A helical minibinder on the sheet of RusA

An isoleucine lies almost at the amino terminus of RusA, a phage enzyme that cuts DNA junctions. It belongs to a surface of β-strands, mixing hydrophobic and polar side chains, with a helix on one flank and a lysine-bearing loop on another. A minibinder of 75 residues was modelled against this surface and mutated in steps. All structures and binding effects described here were computed, and none was measured.

Target sequence: MIATLQLPLTPSMNTYWRNFRGRTVLSQAGRDYKLAVQEYVTINNIPSFGSSRLHAIITVFPRDKRKIDLDNRLKGLFDALQDAGVYDDDSQFDLIQIARGKIKPGGGCTIVINELSE

Starting binder sequence: QNFELSPELKEAMNQLADALEKLAKSDSEKMIEYAKEVVKEIEKFMETAEKEGISEKDVMKFYQIINTAAQQRLQ

The two are predicted to dock like this:
Amino acid sequence: MIATLQLPLTPSMNTYWRNFRGRTVLSQAGRDYKLAVQEYVTINNIPSFGSSRLHAIITVFPRDKRKIDLDNRLKGLFDALQDAGVYDDDSQFDLIQIARGKIKPGGGCTIVINELSE
Amino acid sequence: QNFELSPELKEAMNQLADALEKLAKSDSEKMIEYAKEVVKEIEKFMETAEKEGISEKDVMKFYQIINTAAQQRLQ
Repeated sequence: MIATLQLPLTPSMNTYWRNFRGRTVLSQAGRDYKLAVQEYVTINNIPSFGSSRLHAIITVFPRDKRKIDLDNRLKGLFDALQDAGVYDDDSQFDLIQIARGKIKPGGGCTIVINELSE
Repeated sequence: QNFELSPELKEAMNQLADALEKLAKSDSEKMIEYAKEVVKEIEKFMETAEKEGISEKDVMKFYQIINTAAQQRLQ
């Protein structure tokens, strides 16, 4: 099974999560992103991969020429997809590939989720 | 409702669906190579859609078609 999702650019970890009284908690930007991902998954009938082993292929489209850390987008993206029910746990990813795409107004994030055979 | 696609956009969508099928059928030896082809086809599709002025809403709809086509090829 394989699925391609075209999502908004994931907030950076420093924006997605915040520190509150010594605890890491989900920010409002993180809550908004999760809702956007949940809506996308529902509207587009994205299948659930259940507990399968997974391969992720991620293309990050920057919104401008500023250099962004690609890996800083992964945890928020995987958290939102897990919460939307696309898979049970982000520990299911055995192979993760991430690349920088072309600059796109507003930015974006494309993820391909490919089921691995055992 | 039928949606008319330019020949260029239809070809880009078909090429992306073909690349996704190849990746989904790949073994571990070819997986990284085929994933690079998928990324290339995604960039080509997105560039074609931008050039034709396709809205973000319609791009979402095209990914539904691409996903359906790839799944049908894997049956």

In the starting model, the binder's first helix covered that isoleucine, the target's I2. Its second helix crossed the sheet, and its third followed the edge near the target's T4.

The first step combined L20A+M31Q+E56N+Y63E. Binder L20 had rested against the target's I2 and V112, M31 against H55, L95 and L116, and Y63 against T4 and Q6, while E56 formed a salt bridge with K104. Computed binding went down sharply, and the binder could not be placed reliably. Losing hydrophobic surface on all three helices, along with a charge pair, was probably too much.

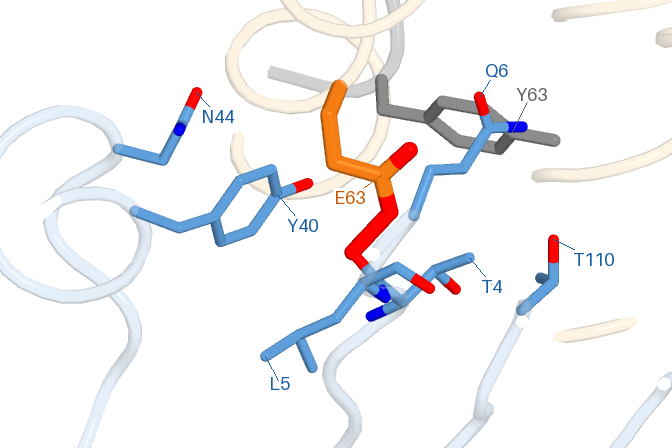
Y63E near the target's T4, Q6 and Y40, with the old side chain gray, the new one orange and target residues blue. Only one of the repeated predictions is pictured each time, with dashes for its possible hydrogen bonds; a bond that most other predictions lack is treated as absent in the text.

Next came A24V+I32V+A35K+A70L. The binder's A24 had sat against target I2 and A35 against I57, while I32 grazed L95 and Q97, and A70 grazed I2. Predicted binding was greatly reduced, leaving no trustworthy arrangement. Enlarging closely seated alanines may have held the helices off the sheet.

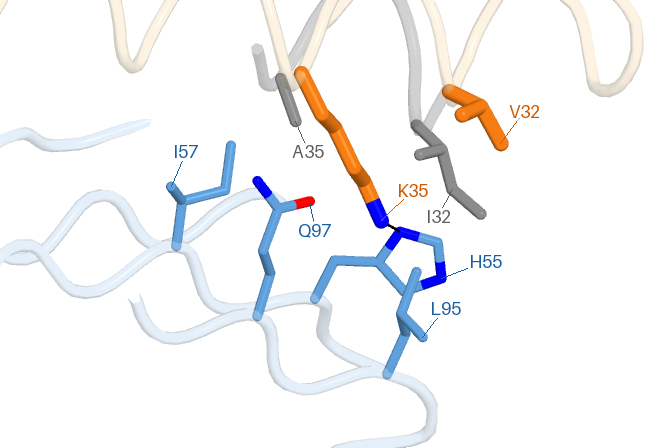
A35K and I32V near the target's H55, I57, L95 and Q97.

A35L+E43T+E47R+L74V changed the same alanine over target I57, the binder's salt bridge from E47 to K102, and light contacts from E43 around T59 and from L74 to I2. The set was predicted to weaken binding severely, and the placement became uncertain. Leucine may have crowded the sheet, and arginine would be expected to repel the target's lysine.

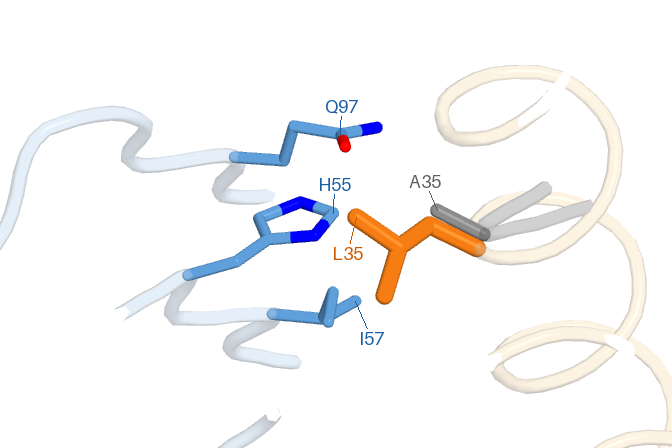
A35L, overlaid on the earlier design's pose, near the target's H55, I57 and Q97.

In A24G+M46R, the binder's alanine had touched target I2 and its methionine had lain along K104. Computed binding fell steeply, with no dependable model of the complex. Glycine removes a methyl group and can loosen a helix, while arginine brings positive charge toward the lysine. Either could have been responsible.

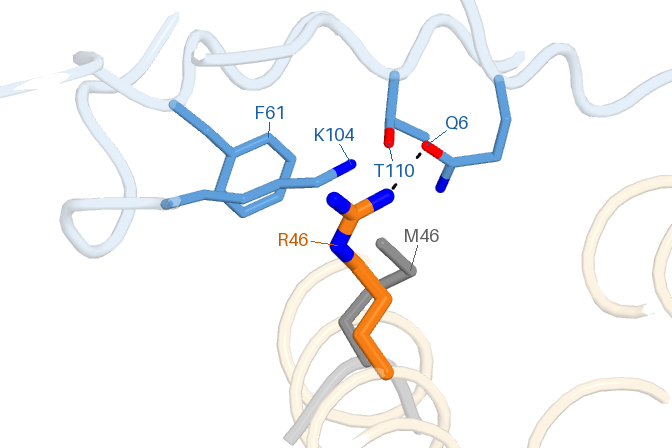
M46R near the target's Q6, F61, K104 and T110.

L23T+M31Q altered a binder leucine touching target I2 and the methionine over H55, L95 and L116. Predicted binding was much reduced, and no convincing pose emerged. Both replacements were more polar, suggesting that this end of the interface depended on burying hydrophobic side chains.

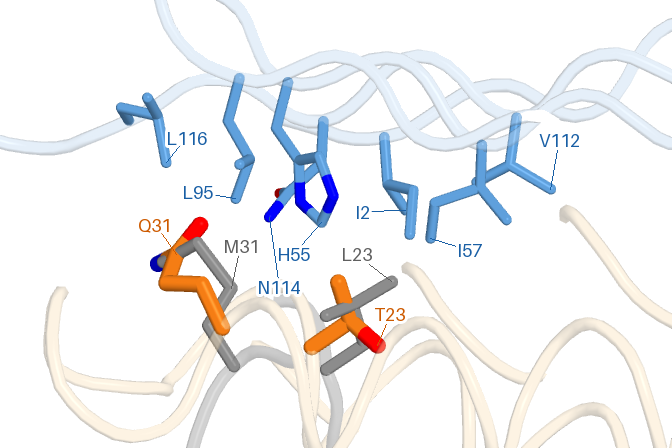
M31Q and L23T near the target's I2, H55, L95 and L116.

The following step was E43N+E56D+N67Q+A70S. Binder E43 had skimmed the target around T59 and K102, E56 had paired with K104, N67 had hydrogen-bonded to the backbone of T4, and A70 had brushed I2. Computed binding went down. Yet D56 kept the salt bridge, and Q67 bonded to the backbone of both I2 and T4. Binder M46 reached target F61, but M31 lost L95, which may have offset the gains.

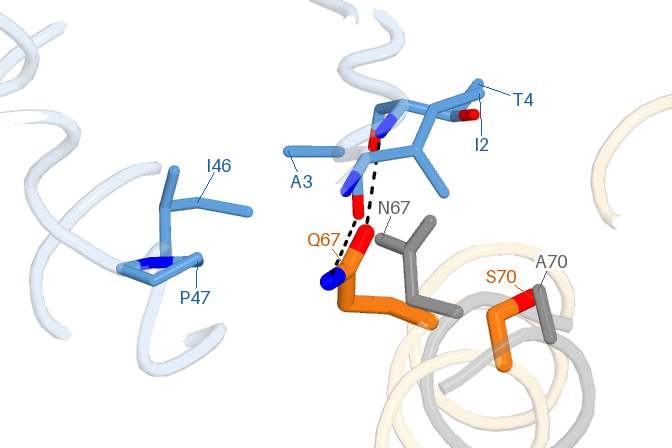
N67Q and A70S near the target's I2, A3 and T4.

A24Y+Y63T+Q71Y+L74W replaced the binder tyrosine lying on target T4 and Q6, together with A24, which touched I2, and Q71 and L74, which only grazed it. The combination was predicted to weaken binding greatly and gave no reliable complex. The new rings may not have fitted around I2, and threonine would cover less of the strand than tyrosine had.

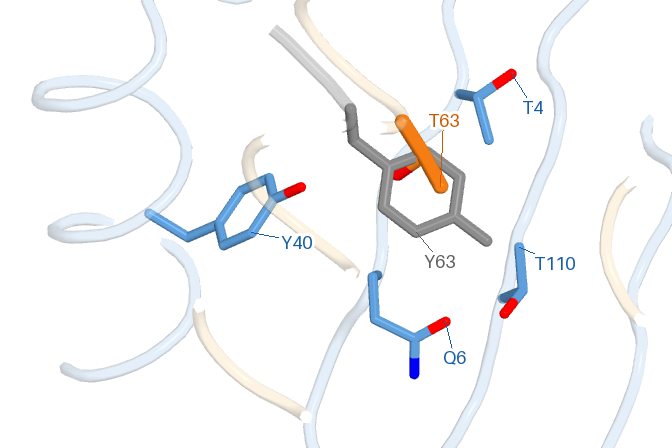
Y63T, overlaid on the earlier design's pose, near the target's T4, Q6, Y40 and T110.

With L23F+V39H+E56Y+Y63W, the binder changed at L23 against target I2, V39 near I57 and T59, E56 paired with K104, and Y63 on T4 and Q6. Predicted binding was reduced. F23 moved to the target's H55, I57 and N114, H39 hydrogen-bonded to T59, and W63 reached T110 and bonded to Q6. However, the K104 salt bridge disappeared, as did the contacts of binder A24 with I2 and M31 with L116. The new contacts apparently did not repay those losses.

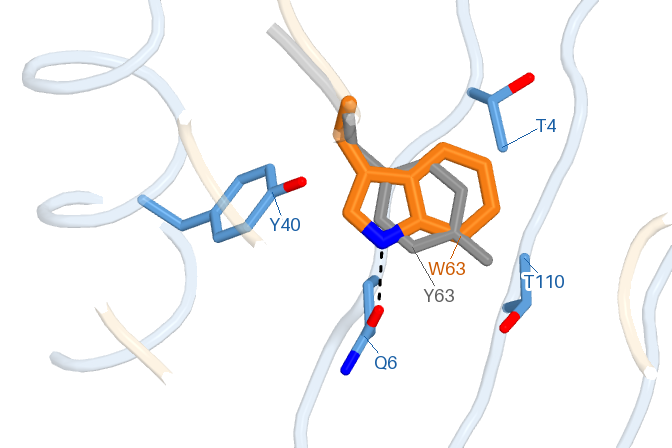
Y63W near the target's T4, Q6, Y40 and T110.

V39T+A70V involved two binder residues in only light contact, the valine with target I57 and T59 and the alanine with I2. Computed binding went up, and this became the best design so far. Both new side chains still touched lightly, but binder L23 gained target I57, and M46 gained Q6 and F61. A small adjustment in how the helices sat may explain the gain, which cannot be assigned to either mutation alone.

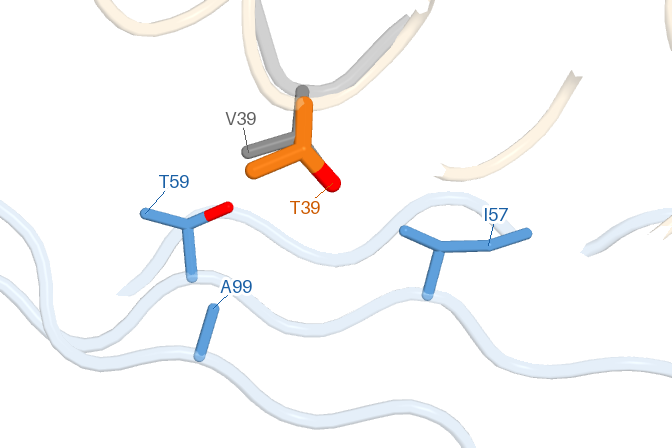
V39T near the target's I57, T59 and A99.

On that new background, L20I+V70A changed the binder leucine against target I2 and V112 and reverted the valine near I2. Predicted binding was heavily reduced, and the model no longer located the binder with confidence. Since alanine at 70 had supported the starting pose, suspicion fell on isoleucine, whose branch close to the backbone gives it a different shape from leucine.

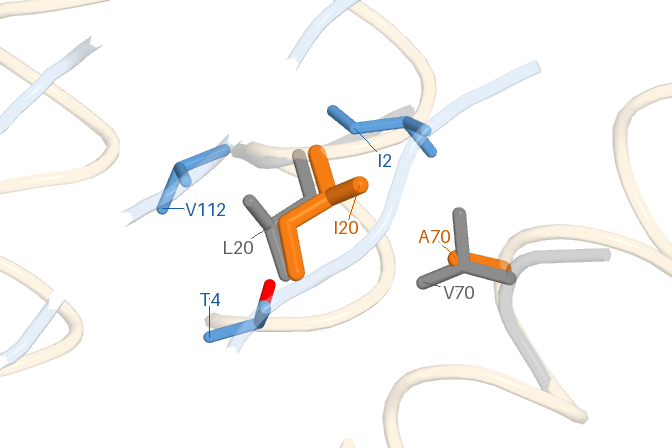
L20I and V70A near the target's I2, T4 and V112.

E43D+M60N shortened a binder glutamate skimming target T59, F61 and R100 through K102, and replaced the methionine against Y40 and N44. Predicted binding was essentially unchanged, and the mutations were not kept. Both new residues made only faint contact, and binder M46 lost Q6. The methionine's contact with the target helix therefore seemed to contribute little.

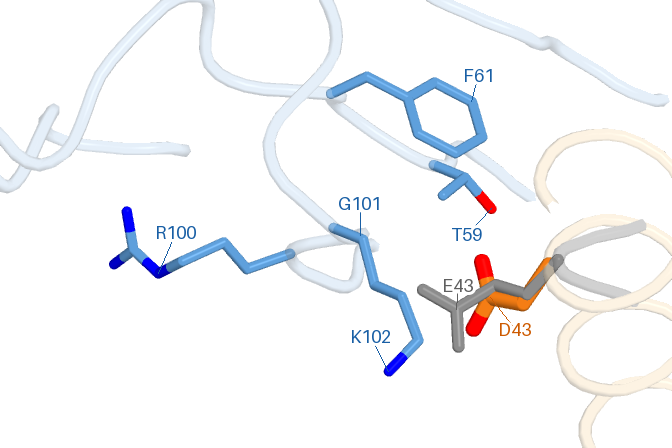
E43D near the target's T59, F61, R100, G101 and K102.

In A35R+E50R, the binder's alanine now lay lightly over target H55, I57 and Q97, and its glutamate brushed P105. Computed binding dropped a long way. R35 pressed against those same sheet residues, R50 found no lasting partner, and binder L23 lost I57. As with lysine and leucine at 35, a long side chain may have wedged the surfaces apart, though it was never tested alone.

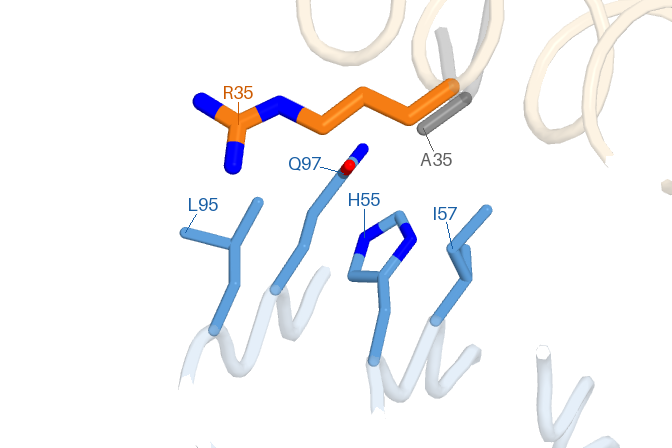
A35R near the target's H55, I57, L95 and Q97.

E50L+V59A+M60L+Q71N altered the binder's faint contacts from E50 to target P105, V59 to Q6, and Q71 to M1 and I2, as well as M60 against Y40 and N44. These mutations were predicted to weaken binding considerably. L50 and A59 lay clear of the target and L60 kept Y40, while N71 bonded to the backbone of I2 and V70 closed on that residue. Binder L23, however, lost I2, and M31 lost H55 and L95, suggesting a shift away from the hydrophobic patch.

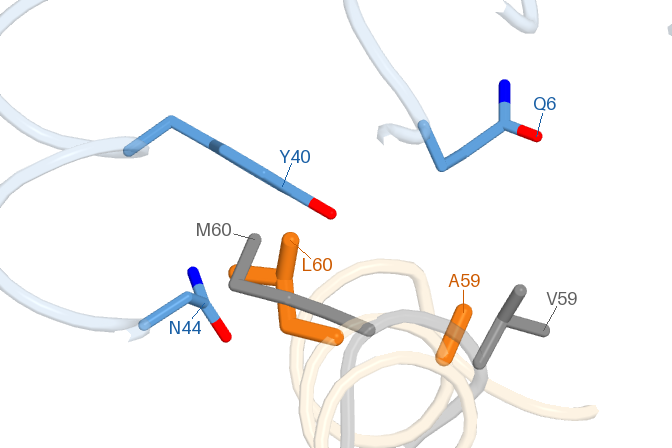
M60L and V59A near the target's Q6, Y40 and N44.

L23K+K36V exchanged the binder leucine against target I2 and I57 and a lysine grazing Q97. Predicted binding was strongly reduced. K23 kept I57 and hydrogen-bonded to H55 but left I2, V36 stayed marginal, and binder T39 bonded to Q97. The hydrogen bonds probably could not pay for placing a charge in hydrophobic surroundings.

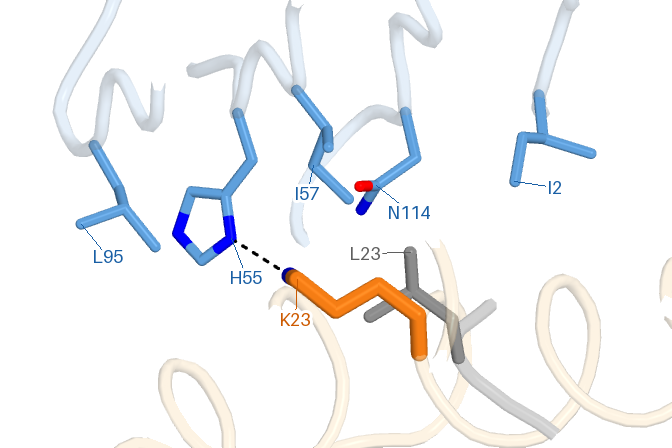
L23K near the target's I2, H55, I57, L95 and N114.

L20R+L23I+M31Q+V38F changed binder L20 on target I2 and V112, L23 on I2 and I57, M31 on H55, L95 and L116, and V38 near V112. Computed binding went far down, without a credible pose. Polar groups and altered shapes had arrived together in the hydrophobic patch, and their effects could not be separated.

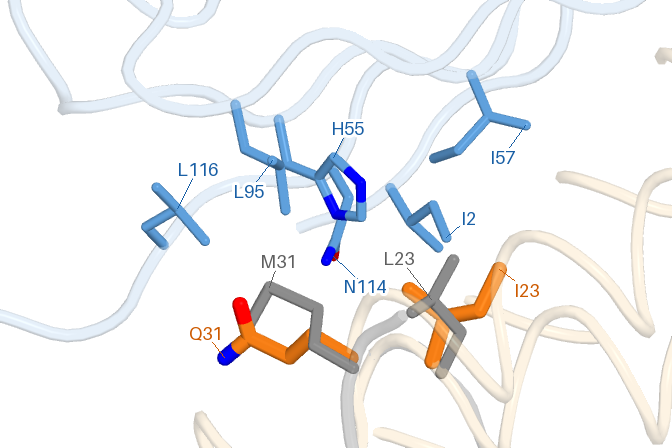
M31Q and L23I, overlaid on the earlier design's pose, near the target's I2, H55, I57, L95 and L116.

A24D+E47L replaced the binder alanine against target I2 and the glutamate paired with K102. The pair was predicted to weaken binding markedly. D24 still touched I2 and bonded to the backbone of M1, while L47 merely lay against K102. A carboxylate beside a hydrophobic residue and a lost salt bridge were both plausible costs.

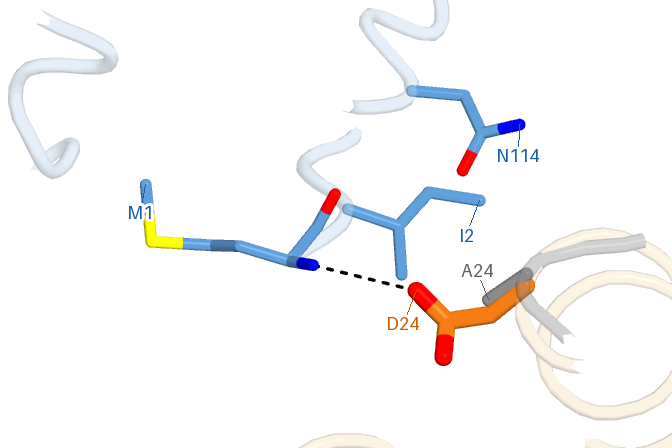
A24D near the target's M1, I2 and N114.

M31L+A35G+E47D+E50A changed binder M31 over target H55, L95 and L116, A35 lightly over H55, I57 and Q97, E47 paired with K102, and E50 brushing P105. Predicted binding was improved, and all were kept. L31 preserved the methionine's contacts, D47 held the salt bridge, G35 stayed in light contact and A50 lay clear. Binder L23 traded target I57 for H55 and N114, and I32 settled against L95. Smaller side chains may have let the helix seat more closely, although no single mutation could be credited.

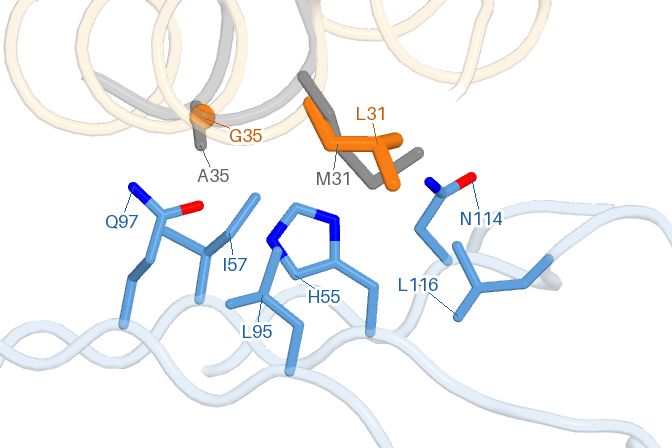
M31L and A35G near the target's H55, I57, L95, Q97 and L116.

That design was the best overall. It carried M31L+A35G+V39T+E47D+E50A+A70V, had a confidently modelled interface, and was predicted to bind far better than the start.

Final binder sequence: QNFELSPELKEAMNQLADALEKLAKSDSEKLIEYGKEVTKEIEKFMDTAAKEGISEKDVMKFYQIINTAVQQRLQ

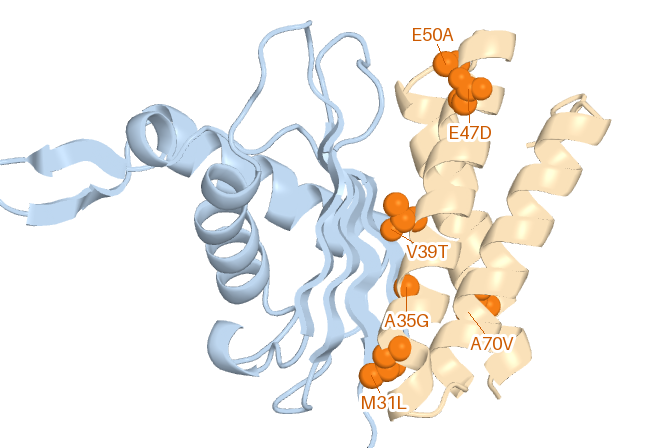
The final complex, with the target pale blue, the binder pale orange and the side chains that differ from the start as orange spheres.

Because every step combined mutations, the preferences at individual positions remain inferences. The predictions favor hydrophobic cover for the target's I2, V112, H55, L95 and L116, supplied by binder leucines at 20 and 23, alanine at 24, and leucine or methionine at 31. They favor alanine or glycine at binder position 35 over the sheet, and acidic residues at 47 and 56 facing the target's K102 and K104. The best model also kept binder I42 against target T110, M46 against F61 and K104, Y63 along T4 and Q6, and N67 bonded to the T4 backbone, whereas position 60 appeared more forgiving. The predictions disfavor polar or charged groups in the hydrophobic patch, bulk at 24 or 35, loss of the salt bridges, and extra hydrogen bonds gained at the expense of close hydrophobic fit.